# Mutating an antibody Fv against a VOC domain-containing protein

Our target is a VOC domain-containing protein, possibly just one domain of it. The site spans several strands and their loops, where a hydrophobic patch lies among acidic residues and arginines.

Here is the target: MHHSRLCAIVIDCHVDELAPVVDFWSRALGKPIASIDQDGDGKYAELQTAADEPIILLQKVDHASRVHLDIETDDLDAEVARLEQLGARRIAFVRGRWWVLEAPSGHRFCVVQRQREVFGPHLNHWD

And here is our starting Fv: VH: EVQLVQSGAEVKKPGASVKVSCKASGYTFTDNDMHWVRQAPGQGLEWIGYIYPEDGETTYRRKFQGRVTMTADTSTSTVYMELSSLRSEDTAVYYCAREESTDYSYPLEYWGQGTLVTVSS VL: DVQVTQSPSSLSASVGDRVTITCRSSQSMFYYHAFNPYSWYLHKPGKAPQLLIYEGTKLASGVPDRFSGSGSGTDFTLTISSLQPEDFATYYCQQPRFDIWTFGQGTKVEIK

Here is the predicted structure of the unmutated complex.
């Protein structure tokens, strides 16, 4: 038995600098900037969303710009196995932290460990 | 058992470069980020950056960008940190540390023994 | 930039005392680093740092239960319930945020 939930909508940005893109999406979505990776290499930013909304994350990437979803779970192995039974394919286990999968539609997405203290209302329960 | 064994102490002049090695054993080298942390005399711990040995991707704290280069050799399970344009304030003990793949915090549980780098005229 | 401020910077205490060290981060948590990302380390001269607490409250392997961690959000506390002679050291908290690891400036604990 394990649990999962839609965690984040990730805007993958094929850009030289993330900051202008973060400003655009903040204004476009009407969501304040929650945090920016200013002390590092500028690869990440997060917009402020309500507790009952998915997290909106911006990420600088080397591939073509797209949007992908993150699913959070309390059991990575069980959730990945479940998603494989639904037709997903394992791509990579990144840095000992999360899985990248590919859906039958060809969309890449991530399965991550629990990110929020209250794992929360609207949790999916799987046997 | 996880072990991180670093190269020996170095004495350098200002303006030179130093390259410190960290040889890992007891786990799959490419599974975990390797961090570098230093401590100057009388100072606290200062994080420098990390490398992911699988693909060589690095992240450095901004103050070190342009002076630090981290590399990994998967054939010898060894990470290197090179610091260039050395100054006297770079005198410190330099540690490698392996990031743990815990559920939620990614602590640094396994540390090398440290390498003293002394920069003096 | 993320700042992690420890308090106090140093203290003197007797064996058996309860010691409390506090960290405060200038920034809230980031996605990907969990809801309670703080870790605590002990560092003695001539030795590598030692992990004490991870995920804010969990004891690392081999760490005595007189050490405990608490707190959430931007405020975290390490408590030593009954100080022992071997607890003389400098203590550091650490927070990952985005891809950056930030240590507090340290708290030196001296045993009388």
């Amino acid at each position: 038995m394990h649990h999962s939930r839609l965690c984040a909508i990730v805007i993958d940005c094929h850009v030289d600098e993330l900051a202008p893109v973060v400003d655009f999406w903040s204004r476009a979505l009407g969501k304040p900037i929650a945090s920016i990776d200013q002390d590092g290499d500028g690869k990440y930013a997060e917009l402020q969303t309500a507790a009952d909304e998915p997290i909106i994350l911006l990420q600088k990437v080397d591939h073509a710009s797209r949007v992908h979803l993150d699913i959070e779970t309390d059991d990575l192995d069980a959730e990945v196995a479940r998603l494989e039974q639904l037709g997903a394919r394992r791509i990579a286990f990144v840095r000992g932290r999360w899985w990248v999968l590919e859906a039958p539609s060809g969309h890449r997405f991530c399965v991550v460990q629990r990110q929020r203290e209250v794992f929360g209302p609207h949790l999916n329960h799987w046997d | 058992e996880v072990q991180l064994v670093q190269s020996g102490a170095e004495v350098k002049k200002p303006g030179a470069s130093v390259k410190v090695s960290c040889k890992a054993s007891g786990y799959t080298f490419t599974d975990n980020d390797m961090h570098w942390v230093r401590q100057a005399p009388g100072q606290g711990l200062e994080w420098i950056g990390y490398i992911y040995p699988e693909d060589g991707e690095t992240t450095y704290r901004r103050k070190f960008q342009g002076r630090v280069t981290m590399t990994a050799d998967t054939s010898t399970s060894t990470v290197y940190m090179e610091l260039s344009s050395l100054r006297s304030e770079d005198t410190a003990v330099y540690y490698c540390a392996r990031e743990e793949s815990t559920d939620y915090s990614y602590p640094l549980e396994y540390w090398g023994q440290g390498t003293l780098v002394t920069v003096s005229s | 930039d993320v700042q992690v401020t420890q308090s106090p910077s140093s203290l003197s205490a007797s064996v058996g005392d309860r010691v409390t060290i506090t960290c405060r981060s200038s920034q809230s948590m980031f996605y990907y680093h969990a809801f309670n990302p703080y870790s605590w380390y002990l560092h003695k001269p001539g030795k590598a740092p030692q992990l004490l607490i991870y995920e804010g409250t969990k004891l690392a392997s081999g760490v005595p239960d007189r050490f405990s961690g608490s707190g959430s959000g931007t405020d975290f506390t390490l408590t030593i319930s009954s100080l022992q002679p071997e607890d003389f050291a400098t203590y550091y908290c650490q927070q990952p945020r985005f891809d950056i690891w930030t240590f507090g400036q340290g708290t030196k604990v001296e045993i009388k």

Every structure and outcome that follows is computed rather than measured, so real binding may differ. Numbering runs sequentially along each chain, and binder residues are marked VH or VL.

At the start, acidic VH residues pair with target R95 and R97, while VL aromatics rest against target Y44, I55 and L57. Each trial mutates the best design so far, which we call the template.

## Trial 1: VL Y32H

We begin in CDR-L1, where VL Y32 leans on target L57. Histidine is predicted to be harmless, and we keep the template. The new ring only grazes target A51, so the tyrosine's contact seems dispensable in this pose.

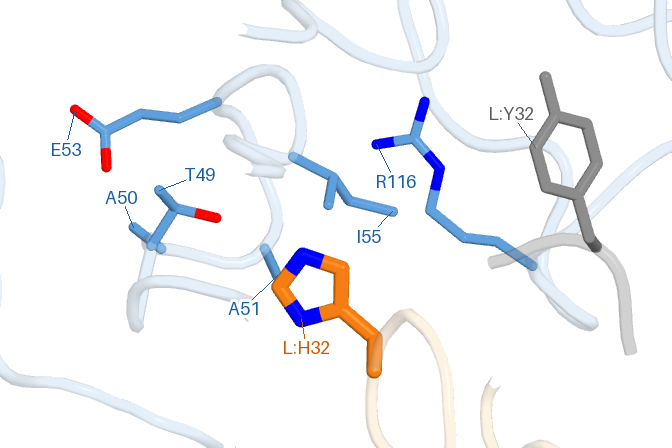
VL Y32H, old side chain gray and new orange, with target T49, A50, A51, E53, I55 and R116 in blue. Throughout, dashed lines are the polar contacts of just the one model drawn; the text follows the consensus of the predictions, so the two can differ.

## Trial 2: VL F98R

In CDR-L3, VL F98 nestles against target S35, I36, D37, Y44 and A45. Arginine gives a poorer predicted binder, which we set aside. No reliable pose emerges, but burying a charge on this partly nonpolar surface is probably costly.

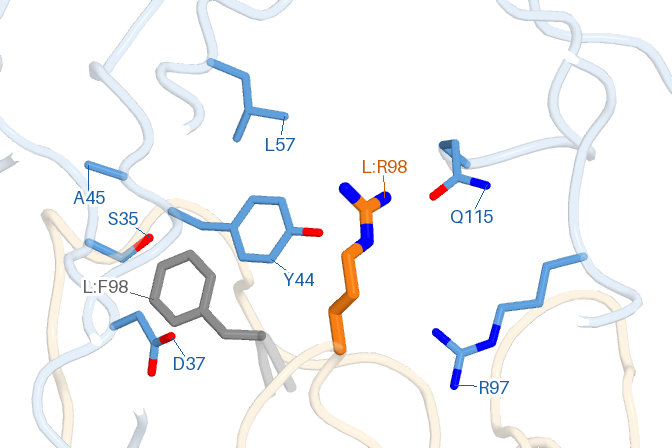
VL F98R, overlaid on the template's pose, near target S35, D37, Y44 and A45.

## Trial 3: VL F98D

What about aspartate in place of that ring, beside target I36 and Y44? This mutation is predicted to be harmful, so phenylalanine stays. The pose is uncertain, though a short acid would plausibly lose packing and might repel target D37.

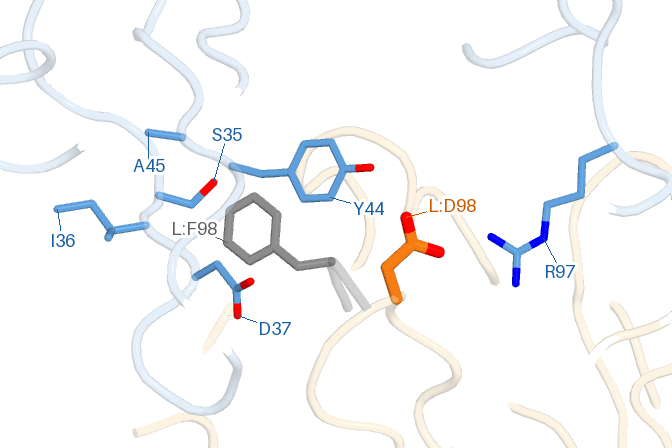
VL F98D, overlaid on the template's pose, near target S35, I36, D37, Y44 and A45.

## Trial 4: VL F98Q

Now glutamine replaces VL F98 on the same patch. The variant is a poorer predicted binder and is dropped. We cannot place it with confidence, but glutamine is neutral, which suggests that polarity is a problem even without charge.

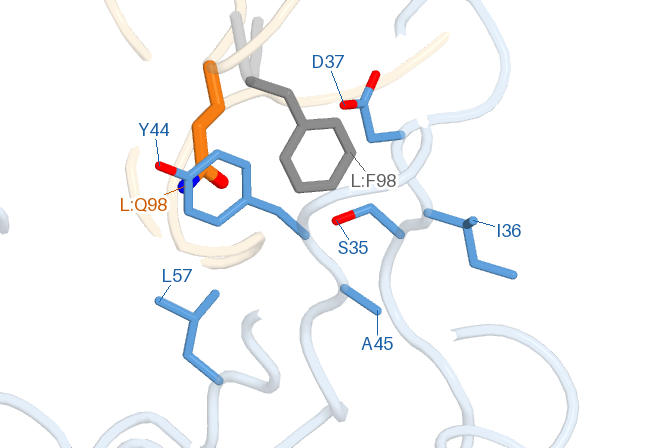
VL F98Q, overlaid on the template's pose, near target I36, Y44, A45 and L57.

## Trial 5: VH D103G

Over in CDR-H3, VH D103 only brushes target Q113. Glycine makes no appreciable difference to predicted binding, and the template stands. It has no stable contact, and the aspartate probably had little to lose.

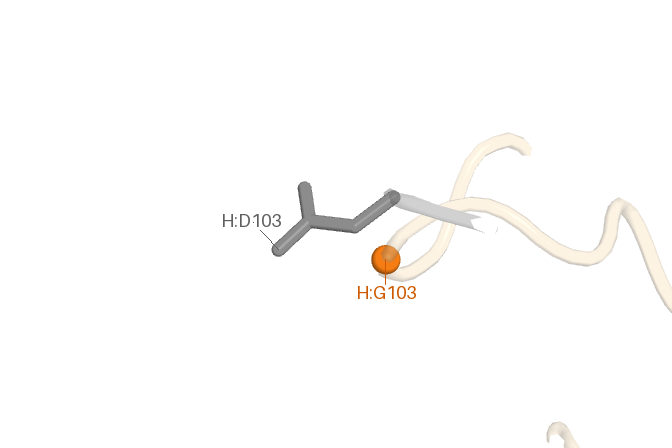
VH D103G, with no target residue near enough to draw.

## Trial 6: VL R97K

VL R97, in CDR-L3, hydrogen-bonds to target S35. Lysine is predicted to be harmless, but is not adopted. It forms a salt bridge with target E46, perhaps trading one polar contact for another of similar worth.

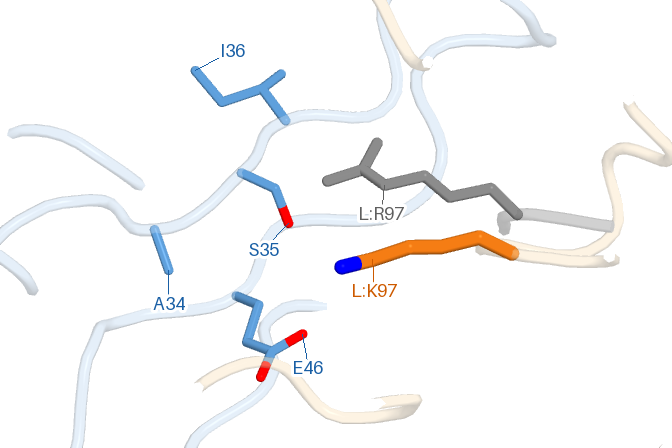
VL R97K with target A34, S35, I36 and E46.

## Trial 7: VH Y104D

In CDR-H3, VH Y104 lies against target Q113 and R114. With aspartate we get a comparable predicted binder, so tyrosine remains. The acid finds no lasting partner, while VL Y32 gains packing on target Y44 and W98, which may compensate.

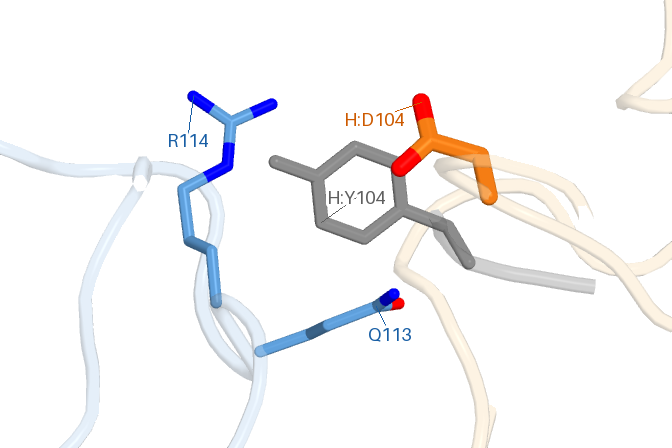
VH Y104D with target Q113 and R114.

## Trial 8: VL W101R

VL W101, in CDR-L3, scarcely reaches target R97. Arginine here makes a better predicted binder, and this becomes our template.

Notice that the new residue sits near target R97, positive beside positive, so its own contact does not explain the gain. Elsewhere, VH D33 adds packing against target R95, VH T58 and T59 hydrogen-bond to target K43, and VH E57 loses its salt bridge to target R95. The benefit may come from this resettling.

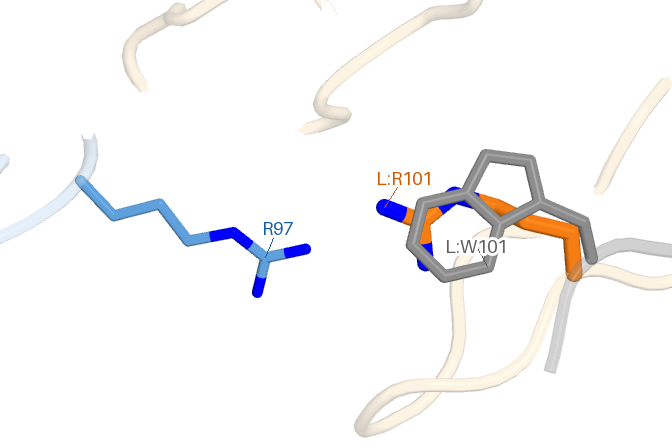
VL W101R with target R97.

## Trial 9: VL F30R

In our new template, VL F30 of CDR-L1 has no persistent contact with the target. Arginine is predicted to be harmless, and we leave it behind. It does form a salt bridge with target E46, but the cost of stripping water from both charges may cancel the reward.

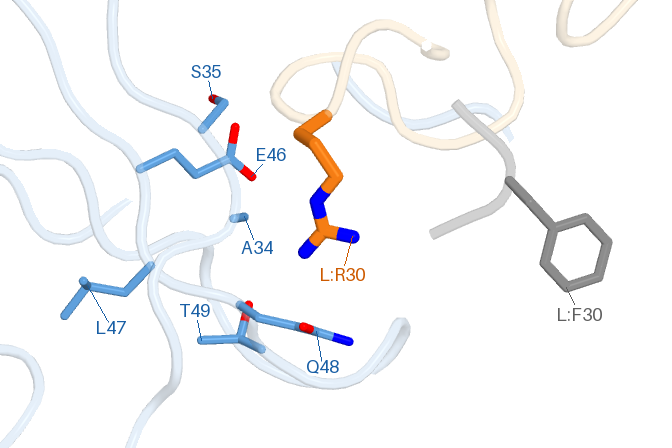
VL F30R with target A34, S35 and E46 through T49.

## Trial 10: VH Y104N

We return to VH Y104, now resting on target R114 and Q115. Asparagine leaves predicted binding about level, and the template is unchanged. Like aspartate, it makes no stable contact, suggesting that this ring's packing is optional.

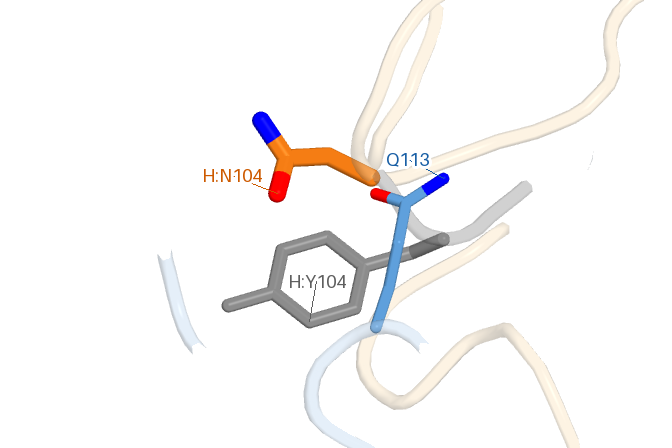
VH Y104N with target Q113.

## Trial 11: VL F98N

VL F98 still covers target S35, I36, D37, Y44 and A45. Asparagine yields a far poorer predicted binder, which we discard. There is no trustworthy pose to inspect, but a small polar amide probably cannot replace hydrophobic packing.

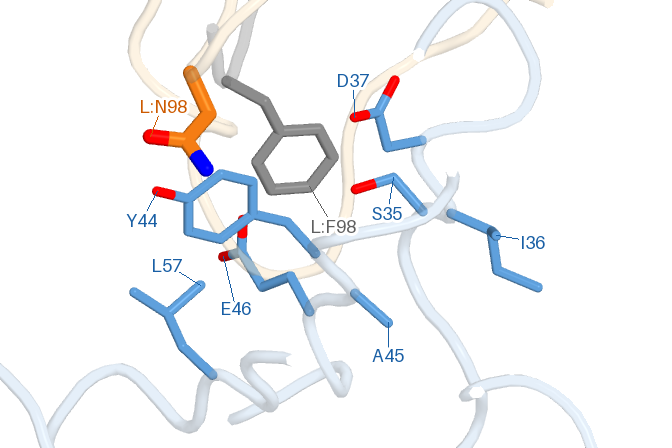
VL F98N, overlaid on the template's pose, near target S35, I36, D37, Y44 and A45.

## Trial 12: VL H33L

VL H33, in CDR-L1, hydrogen-bonds to target T49, A50 and E53, and presses against target T49, A51, I55 and R116. The mutation to leucine is predicted to be harmless, though we keep histidine.

Leucine makes only a backbone hydrogen bond to target Q115. Meanwhile VL Y31 picks up target E46, and VL Y32 picks up target C7 and A8. The loop apparently has more than one way to settle.

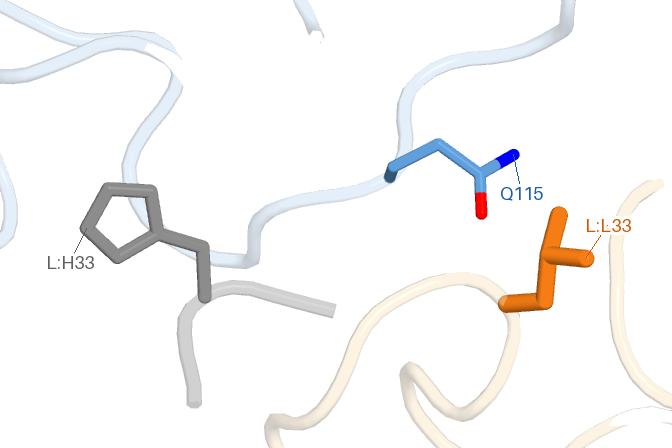
VL H33L with target Q115.

## Trial 13: VL I100A

In CDR-L3, VL I100 sits against D39 in a target loop. Trimming it to alanine is predicted to be very harmful, so isoleucine stays. The resulting pose is unreliable. The lost bulk may support the target loop or shape CDR-L3 itself, since the contact alone hardly explains so large an effect.

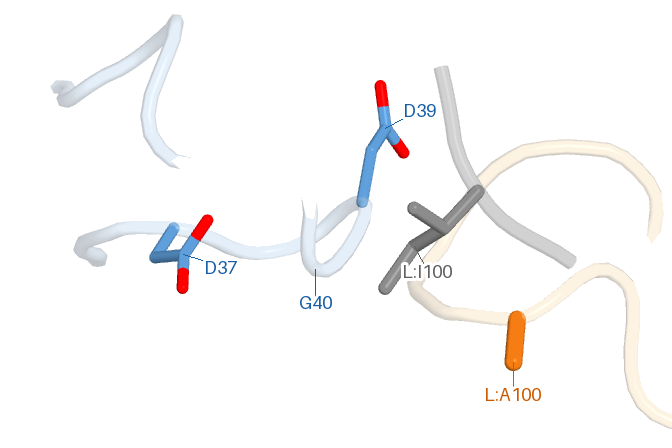
VL I100A with target D37, D39 and G40.

## Trial 14: VL Y31R

Back in CDR-L1, VL Y31 touches target Q48. The arginine variant is a better predicted binder, and we carry it forward alongside VL W101R.

VL R31 hydrogen-bonds through its backbone to target E46, and also bonds to target T49 and the backbones of target A50, A51 and E53. It lies against target I55, while VL Y32 gains target C7, A8 and E46. Arginine's reach and many hydrogen-bond donors likely suit this loop, outweighing the nearby positive charge of target R116.

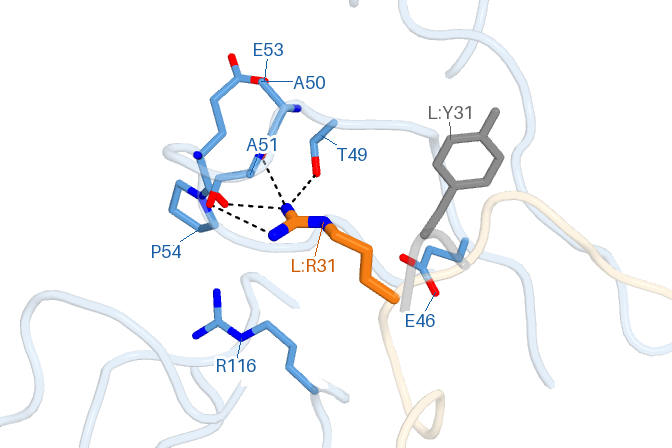
VL Y31R with target E46, T49, A50, A51, E53 and R116.

## Trial 15: VL F98L

VL F98 now rests on target Y44 and L57, with a backbone hydrogen bond to target R97. Leucine is predicted to be helpful and joins the template.

It retains the contact with target Y44 and the backbone bond, while VL F30 gains packing against target I36, D37 and Y44. Unlike the polar replacements, tried on earlier templates, leucine keeps this position hydrophobic, and its smaller size may make room for VL F30.

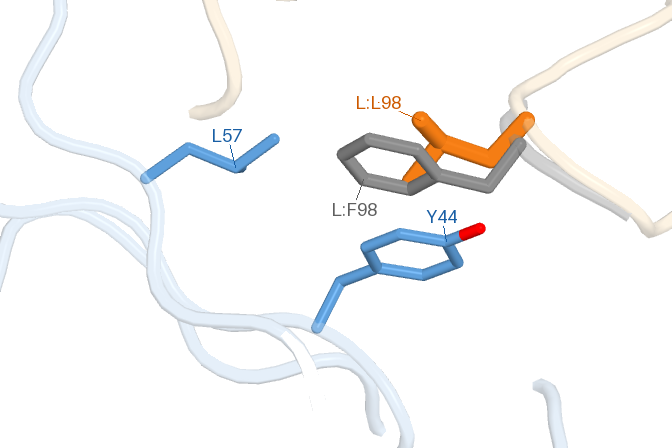
VL F98L with target Y44 and L57.

## VL Y31R/F98L/W101R together

Our best design overall is VL Y31R/F98L/W101R, with VH unchanged. It is a far better predicted binder than the start, and its interface is modelled with confidence.

Here is its sequence: VH: EVQLVQSGAEVKKPGASVKVSCKASGYTFTDNDMHWVRQAPGQGLEWIGYIYPEDGETTYRRKFQGRVTMTADTSTSTVYMELSSLRSEDTAVYYCAREESTDYSYPLEYWGQGTLVTVSS VL: DVQVTQSPSSLSASVGDRVTITCRSSQSMFRYHAFNPYSWYLHKPGKAPQLLIYEGTKLASGVPDRFSGSGSGTDFTLTISSLQPEDFATYYCQQPRLDIRTFGQGTKVEIK

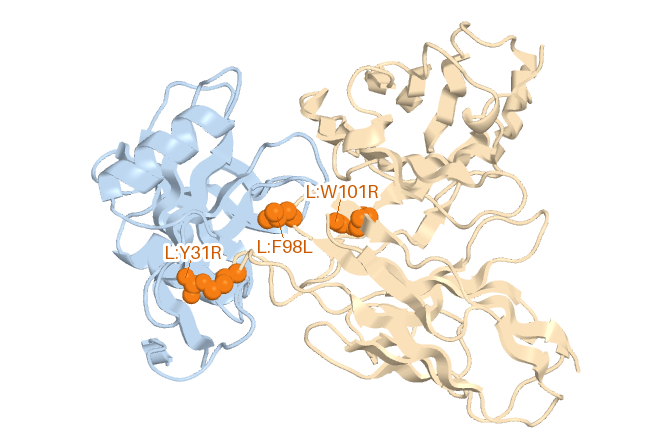
The whole complex, target pale blue and binder pale orange, with VL Y31R/F98L/W101R as orange spheres.

So what does this target want? In CDR-L3, the predictions favor a hydrophobic side chain at VL 98 against target Y44, with leucine preferred in the final setting. They also favor isoleucine's bulk at VL 100 beside target D39, and arginine over tryptophan at VL 101, for reasons that remain unclear.

In CDR-L1, they favor arginine at VL 31, which ends up salt-bridged to target E46. On either side, VL F30 covers target I36 and Y44, and VL Y32 covers target I55 and L57. Both rings were replaceable earlier, but neither was retested in this arrangement.

On the VH side, the modelled interface holds target R95 and R97 with the acids VH D33 and E99 and the tyrosines VH Y50, Y52 and Y106, although no trial tests them. VH 103 and 104 appear tolerant of change.

The predictions argue against polar or charged residues at VL 98, against shrinking VL 100 to alanine, and against assuming that a new salt bridge alone makes a better design.